# Side-chain swaps in a minibinder against a Barwin domain-containing protein

The target was a Barwin domain-containing protein from Tremella mesenterica, possibly a single domain of it: MELEKRIIHRGIGRFYIPGLGACGYQNGPKDYVVGIYASKFIEDRGGNCGQKVRITNVANGKTVVATTVDECQTCALDGLDISPPAFEAINDDRIGDGTLEIDWSFLPK

The starting design was an 84-residue minibinder: SPNKEERKKLGNDELIVVLKQMLKEDKATIKKAPKRIQKLAAKLEKGTITPGQFDFLIKVIQSYIAMIQSSKDVKEELKQALAQ

Backbone model:
């Protein structure tokens, strides 16, 4: 069995309030969930739905795990929408505009 | 804290313990909301706030509103579990 290379995405994480997402799940403000940038979601045909991601805030090294549940249609390349508890777990409030520079990767299924 | 699917797998006694803990955590988080909102809003007083900073303040407030609404559902779930 061949292990797939782990790709590290470098992008912008944004604070968002989840709801009914593109994966068909209903999520709320206490869930640790993300939406991934649209071109990745479309390319994989939602194949990442339910897959966990590890997210690191570049500025402080703090890390959180969250579940892929949505497509972020307005994210830049490699961007994530990050639910409130996941965002706050790694937030340093440096800028205070609801964005963080992040490294992130999918975890194995 | 466990989501709805994870809670469905619990026995009733364990569910009651979890729901009570979830409500305790909700109360603690909501109690902190005024100070967190005040810190974010302080940037507005300087007259140099960016549109993104203002948008974030609004989203934070909206997340507390959503949490209050979600906590009402948890209270109802606890009421149902206690009645069994």
């Amino acid at each position: 069995m061949e292990l797939e290379k782990r790709i590290i995405h470098r992008g912008i994480g944004r604070f968002y309030i989840p709801g009914l997402g593109a994966c068909g799940y209903q999520n709320g403000p206490k869930d640790y969930v993300v939406g991934i940038y649209a071109s990745k979601f479309i390319e994989d045909r939602g194949g990442n739905c339910g897959q966990k991601v590890r997210i690191t805030n570049v500025a402080n090294g703090k890390t959180v795990v969250a579940t892929t549940v949505d497509e972020c249609q307005t994210c830049a390349l490699d961007g994530l929408d990050i639910s409130p508890p996941a965002f706050e777990a790694i937030n340093d409030d440096r800028i205070g505009d609801g964005t963080l520079e992040i490294d992130w990767s999918f975890l194995p299924k | 804290s466990p989501n709805k699917e994870e809670r469905k797998k619990l026995g009733n006694d364990e569910l009651i313990v979890v729901l009570k803990q979830m409500l305790k955590e909700d109360k603690a988080t909501i109690k902190k909301a005024p100070k967190r909102i005040q810190k974010l809003a302080a940037k507005l007083e300087k007259g140099t706030i960016t549109p993104g900073q203002f948008d974030f303040l609004i989203k934070v407030i909206q997340s507390y509103i959503a949490m209050i609404q979600s906590s009402k559902d948890v209270k109802e779930e606890l009421k149902q579990a206690l009645a069994q």

The site on the target combined nonpolar residues (Phe15, Ile17, Pro29, Pro84 and Phe87), a loop stretch from Ile95 to Gly98, and the charged Lys30 and Glu88. The binder's third helix laid Phe56 against target Phe15, Phe87 and the loop, and Ser63 against target Phe15, Ile17 and Pro84. From its second helix, Asp26 and Arg36 formed salt bridges with target Lys30 and Glu88, respectively.

All structures and outcomes here are a structural model's predictions, plausible but untested by experiment. Each mutant carried swaps in the binder and was compared with its parent, the best design so far, called the working design.

## Asp26Glu and Phe56Tyr

Together, Asp26Glu and Phe56Tyr ranked far worse than the start. Glu26 kept the salt bridge to target Lys30 but no longer packed against it. Tyr56 gained a hydrogen bond to target Asn91 and lost contact with Phe87. Either swap could have caused the drop.

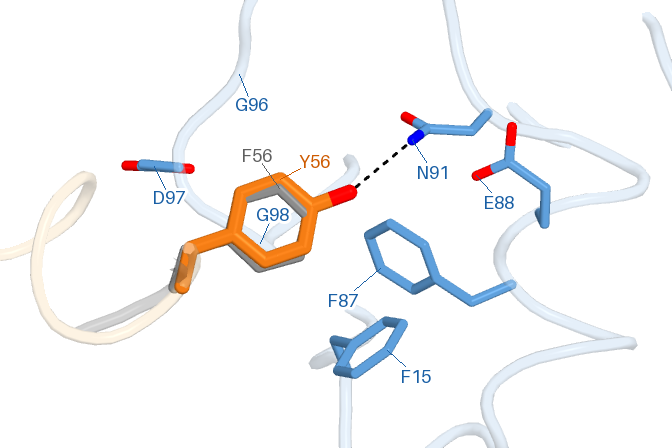
Phe56Tyr beside target Phe15, Phe87 and Asn91, with the old side chain gray, the new one orange and target residues blue. In every panel, a dashed line is a polar contact in that particular model; a bond that most other predictions lack is treated as absent in the text.

## Lys43Pro

The predicted effect of Lys43Pro was positive. In the second helix, Lys43 had hydrogen-bonded to the backbone of target Ile95. Proline rested against that residue instead, as did binder Leu40, while binder Lys39 gained a salt bridge to target Asp93. Better nonpolar cover of Ile95 may have outweighed proline's usual cost to a helix. This mutant became the working design.

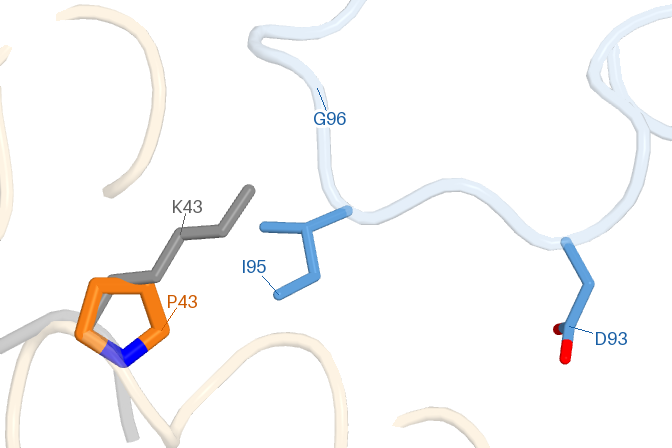
Lys43Pro with target Asp93, Ile95 and Gly96.

## Arg36Ile and Pro43Lys

The mutant carrying Arg36Ile and Pro43Lys ranked far worse. Arg36 had paired with target Glu88 and Asp93, which isoleucine cannot do. The binder docked differently, with Ile36 against target Phe15 and the loop, and Lys43 against target Asp97. Losing the charged anchor may have allowed the move.

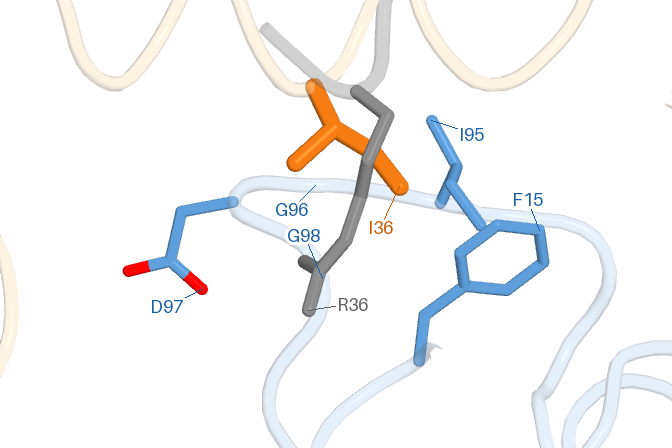
Arg36Ile near target Phe15, Ile95 and Asp97, with the old binder laid onto the new pose.

## Asp26Arg and Leu40Ala

Asp26Arg with Leu40Ala had a strongly negative predicted effect, and the binder could not be placed reliably. Arginine presumably repelled target Lys30, which aspartate had attracted, while alanine offered less surface to target Ile95 than leucine had.

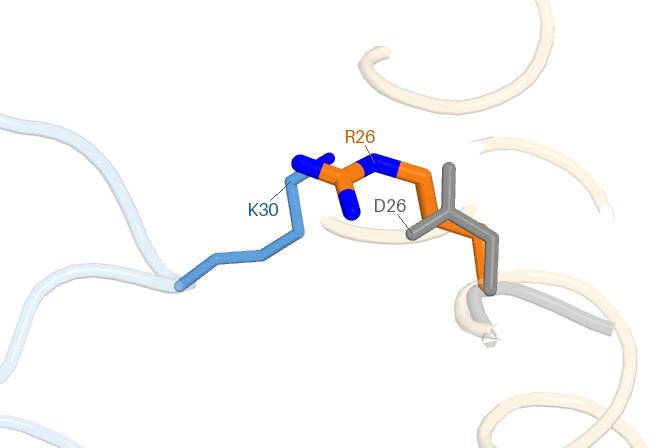
Asp26Arg beside target Lys30, with the mutant laid onto the earlier design's pose.

## Arg36Trp and Phe56Asn

Combining Arg36Trp and Phe56Asn gave a worse rank. In a different pose, Trp36 lay on target Phe15, Ile17, Pro29 and Pro84, away from arginine's acidic partners. Asn56 traded phenylalanine's broad packing for a hydrogen bond to the backbone of target Phe15. The nonpolar patch may have drawn in the new ring once the old one was gone.

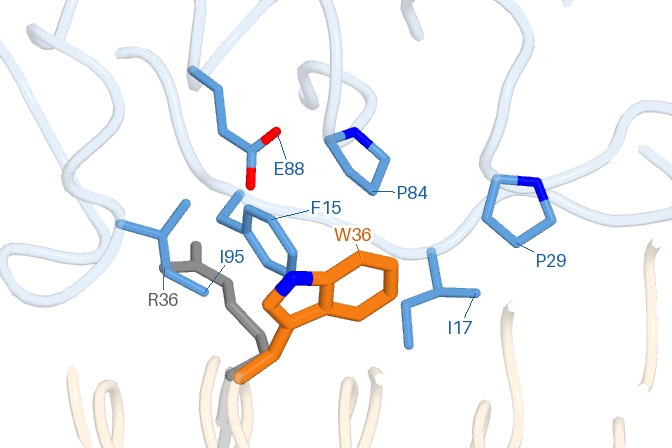
Arg36Trp near target Phe15, Ile17, Pro29 and Pro84, with the old binder laid onto the new pose.

## Phe56Tyr and Ser63Tyr

Phe56Tyr paired with Ser63Tyr ranked better. Tyr63 kept serine's partners and also reached target Pro29, so its ring plausibly filled the nonpolar patch more fully. Tyr56 hydrogen-bonded to target Asn91, this time retaining Phe87. Since Phe56Tyr had fared badly alongside Asp26Glu, the accompanying swap evidently mattered, though neither tyrosine was introduced alone. Both joined Pro43 in the working design.

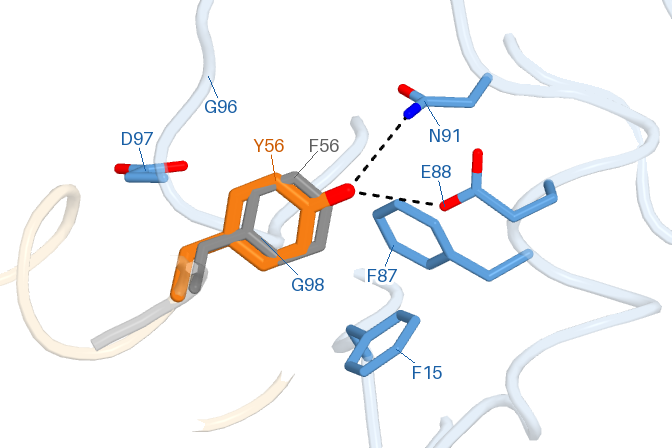
Phe56Tyr among target Phe15, Phe87, Asn91 and Gly96 to Gly98.

## Lys59Tyr

For Lys59Tyr, the predicted effect was negative. Both side chains lay against target Phe15 from the third helix, and the contacts did not explain the decline.

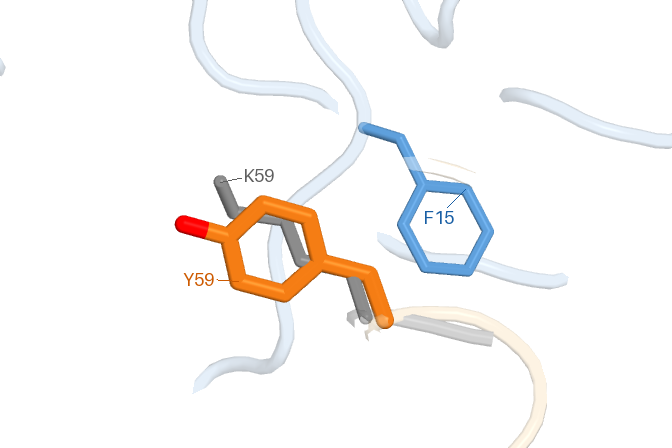
Lys59Tyr next to target Phe15.

## Ala42Val

Ala42Val left the rank essentially unchanged and was not kept. Neither residue at this second-helix position touched the target consistently, which fits a neutral result.

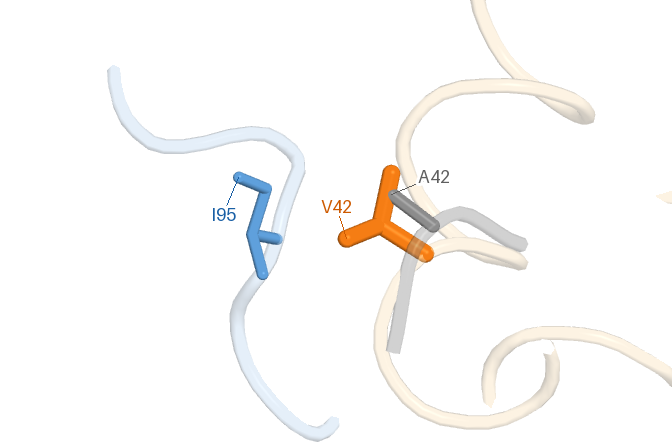
Ala42Val shown with target Ile95.

## Ala42Leu and Tyr63Asp

With Ala42Leu and Tyr63Asp, the design ranked far worse and had no dependable docking arrangement. Position 42 had been outside the interface, so the likelier cause was replacing the ring that covered target Phe15, Ile17, Pro29 and Pro84 with a small charged group, which is costly to bury.

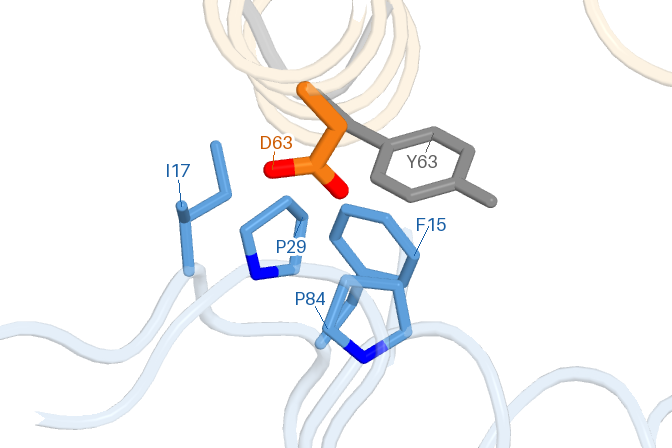
Tyr63Asp near target Phe15, Ile17, Pro29 and Pro84, with the mutant laid onto the earlier design's pose.

## Met22Tyr, Asp26Glu and Lys39His

The second-helix swaps Met22Tyr, Asp26Glu and Lys39His ranked worse as a set. Tyr22 and Glu26 both touched target Lys30, but its salt bridge passed from binder position 26 to binder Glu25. His39 preserved lysine's contacts with target Asp93 and Ile95. Asp26Glu had now appeared in two losing mutants, suggesting that the shorter acid fitted better.

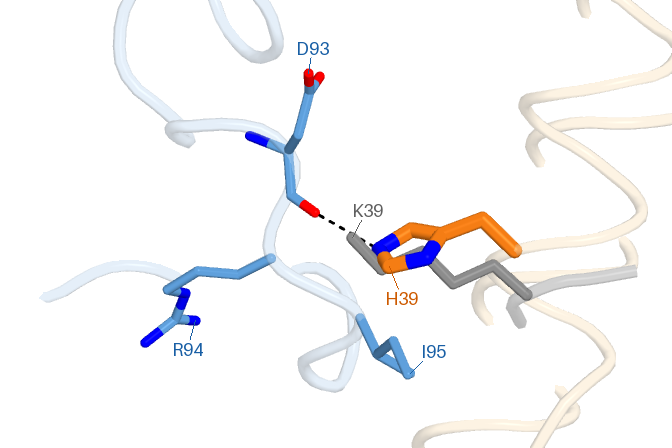
Lys39His beside target Asp93, Arg94 and Ile95.

## Pro34Phe, Tyr56Phe and Ser70Asp

The net predicted effect of Pro34Phe, Tyr56Phe and Ser70Asp was neutral, so the working design stood. In the third helix, Ser70 had only grazed target Pro29 and Lys30, whereas Asp70 packed against both and formed a salt bridge with Lys30. Phe56 lost target Asn91 and Phe87, perhaps cancelling that gain. Position 34 made no lasting contact.

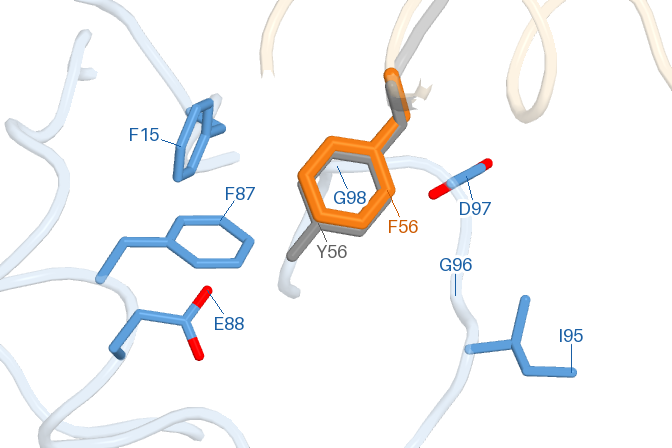
Tyr56Phe with target Phe15, Phe87 and Ile95 to Gly98.

## Ala28Lys, Tyr56Phe and Ser70Asp

Ala28Lys, Tyr56Phe and Ser70Asp together ranked about level with the working design and were not adopted. Asp70 again paired with target Lys30, and Phe56 again gave up target Asn91 and Phe87. Position 28 stayed off the interface, so the same trade probably applied.

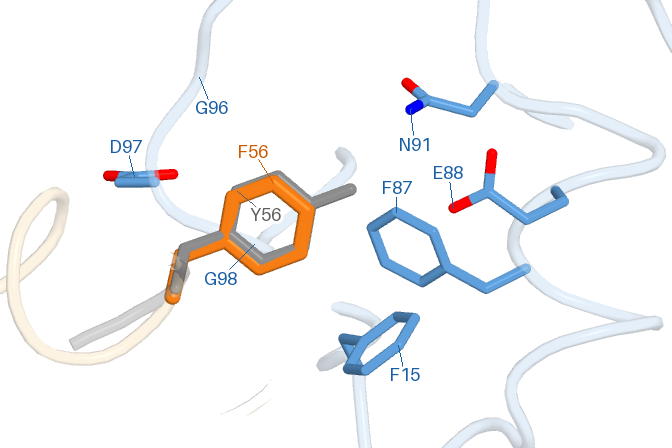
Tyr56Phe near target Phe15, Phe87 and Asn91.

## Tyr56Trp

Tyr56Trp ranked worse. Tryptophan kept tyrosine's packing partners but not the hydrogen bond to target Asn91, and binder Val60 came away from target Phe15. The larger ring may have crowded the interface.

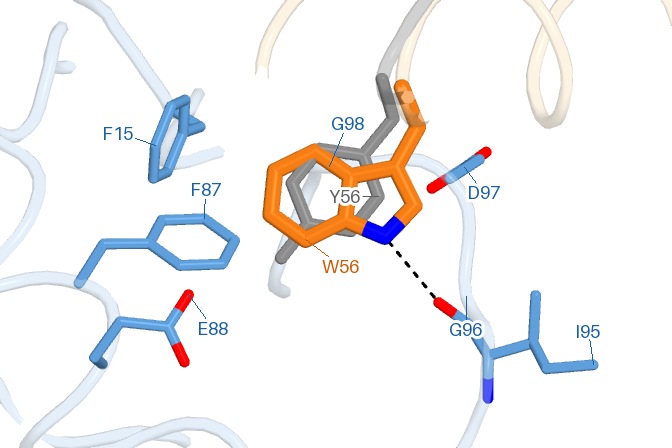
Tyr56Trp beside target Phe15, Phe87 and Gly96 to Gly98.

## Tyr56Ile

The predicted effect of Tyr56Ile was negative. The pose shifted, and isoleucine reached only target Gly96 and Gly98, losing Phe15, Phe87, Asn91 and Asp97. A short, branched side chain apparently could not span the site as a flat ring did.

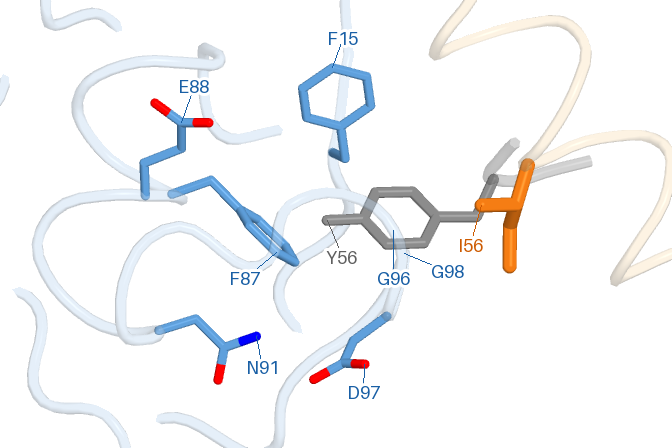
Tyr56Ile with target Phe15, Phe87, Gly96 and Gly98.

## Tyr56Arg

A far worse rank followed Tyr56Arg. Arginine touched only target Asp97 and Gly98, and both it and binder Val60 lost target Phe15. It formed no salt bridge with Asp97, so its charge probably brought little to offset the missing aromatic packing.

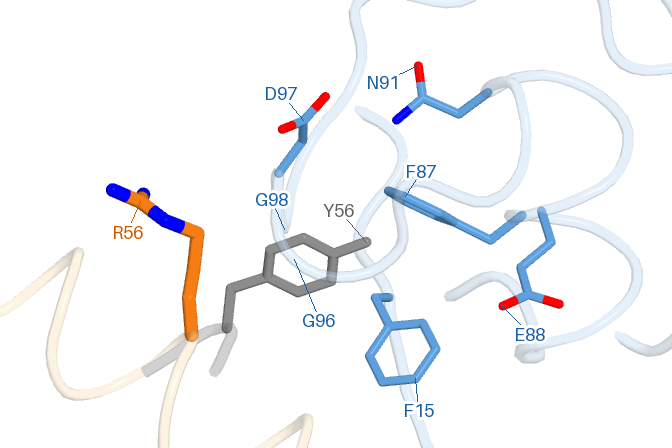
Tyr56Arg shown with target Phe15, Phe87, Asp97 and Gly98.

## Arg36Lys and Tyr56Leu

Arg36Lys plus Tyr56Leu had a negative predicted effect. Lys36 merely brushed target Glu88, where the longer arginine had made a salt bridge. Leu56 retained target Phe15, Asp97 and Gly98 but lost Phe87, Asn91 and Gly96. Either loss of reach could have contributed.

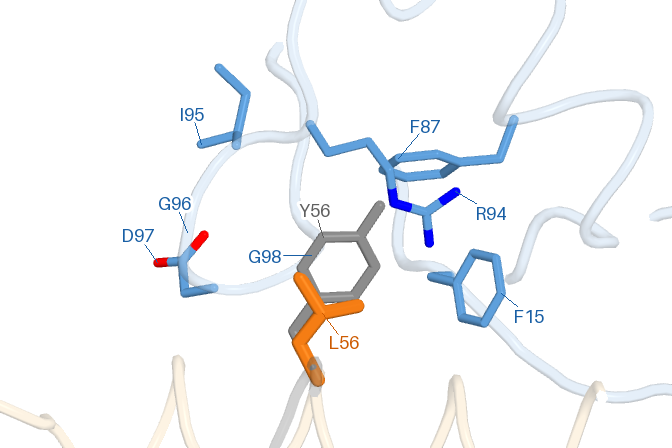
Tyr56Leu near target Phe15, Phe87, Asp97 and Gly98.

## Pro34Phe, Pro43Lys and Ser70Asp

Pro34Phe, Pro43Lys and Ser70Asp together ranked better, and all three entered the working design. Asp70 formed its salt bridge with target Lys30, now with Tyr56 retained. The restored Lys43 lay against target Ile95, as proline had, and binder Leu40 joined it, while binder Lys32 paired with target Glu88. Phe34 made no stable contact. The new charge pairs and the removal of helix prolines may both have helped, but no swap was isolated.

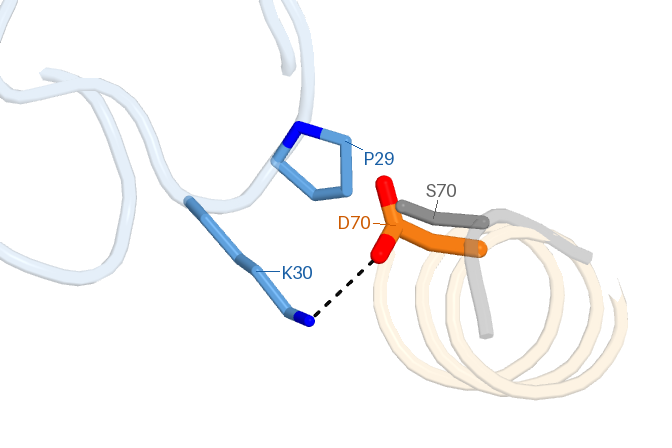
Ser70Asp beside target Pro29 and Lys30.

## Asp26Asn, Lys32Arg and Tyr56Leu

The mutant with Asp26Asn, Lys32Arg and Tyr56Leu ranked worse. Asn26 reduced the salt bridge with target Lys30 to a hydrogen bond, Arg32 failed to engage target Glu88, and Leu56 lost target Gly96. Each was a plausible contributor.

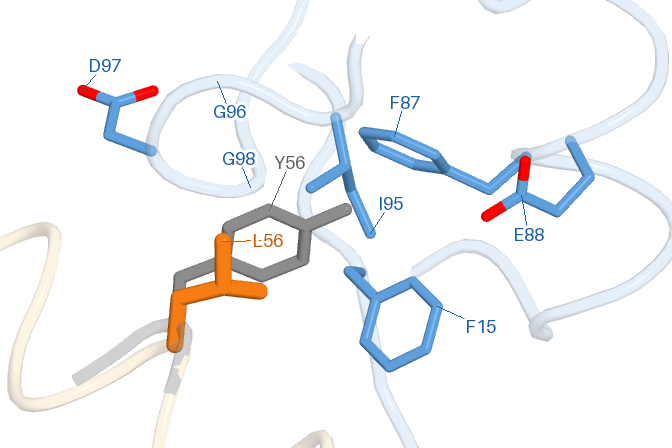
Tyr56Leu with target Phe15 and Gly96 to Gly98.

## Tyr56Pro

For Tyr56Pro, the predicted effect was strongly negative. Proline touched only target Gly96, abandoning Phe15, Asp97 and Gly98. Binder Arg36 switched from target Glu88 to Asp97, and binder Lys39 and Leu40 left target Ile95. Besides removing the aromatic ring, proline may have distorted the third helix.

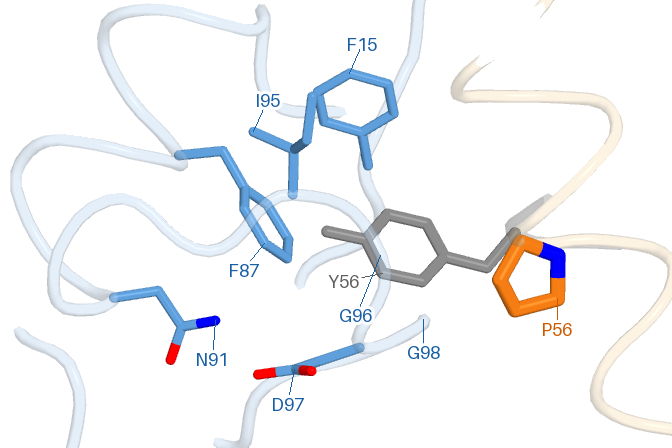
Tyr56Pro among target Phe15 and Ile95 to Gly98.

## The final design and what the target wants

The best design carried Pro34Phe, Phe56Tyr, Ser63Tyr and Ser70Asp, with position 43 back at lysine. It ranked far better than the start, and its interface was predicted with confidence.

Final sequence: SPNKEERKKLGNDELIVVLKQMLKEDKATIKKAFKRIQKLAAKLEKGTITPGQFDYLIKVIQYYIAMIQDSKDVKEELKQALAQ

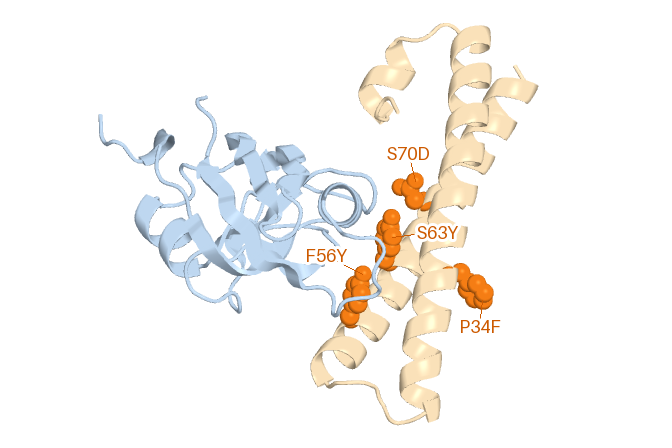
The final complex, with the target pale blue, the binder pale orange and side chains that differ from the start as orange spheres.

The predictions favored an aromatic center on the binder's third helix. Tyr56 covered target Phe15 and Gly96 to Gly98, while Tyr63 covered target Phe15, Ile17, Pro29 and Pro84. At position 56, tyrosine outranked tryptophan, isoleucine, arginine and proline in direct comparisons. Its advantage over phenylalanine was less certain, and its hydrogen bond to target Asn91 was absent from the final model.

Around that center, the favored design had complementary charges: binder Asp26 and Asp70 for target Lys30, and binder Lys32 and Arg36 for target Glu88. Binder Lys39, Leu40 and Lys43 supplied nonpolar surface for target Ile95, with proline also workable at position 43, and lysine was preferred to tyrosine at position 59.

The predictions argued most directly against arginine or proline at binder position 56. They also disfavored every mutant that replaced Asp26 or Arg36, and the one that put an acid at position 63, although those swaps always came with others.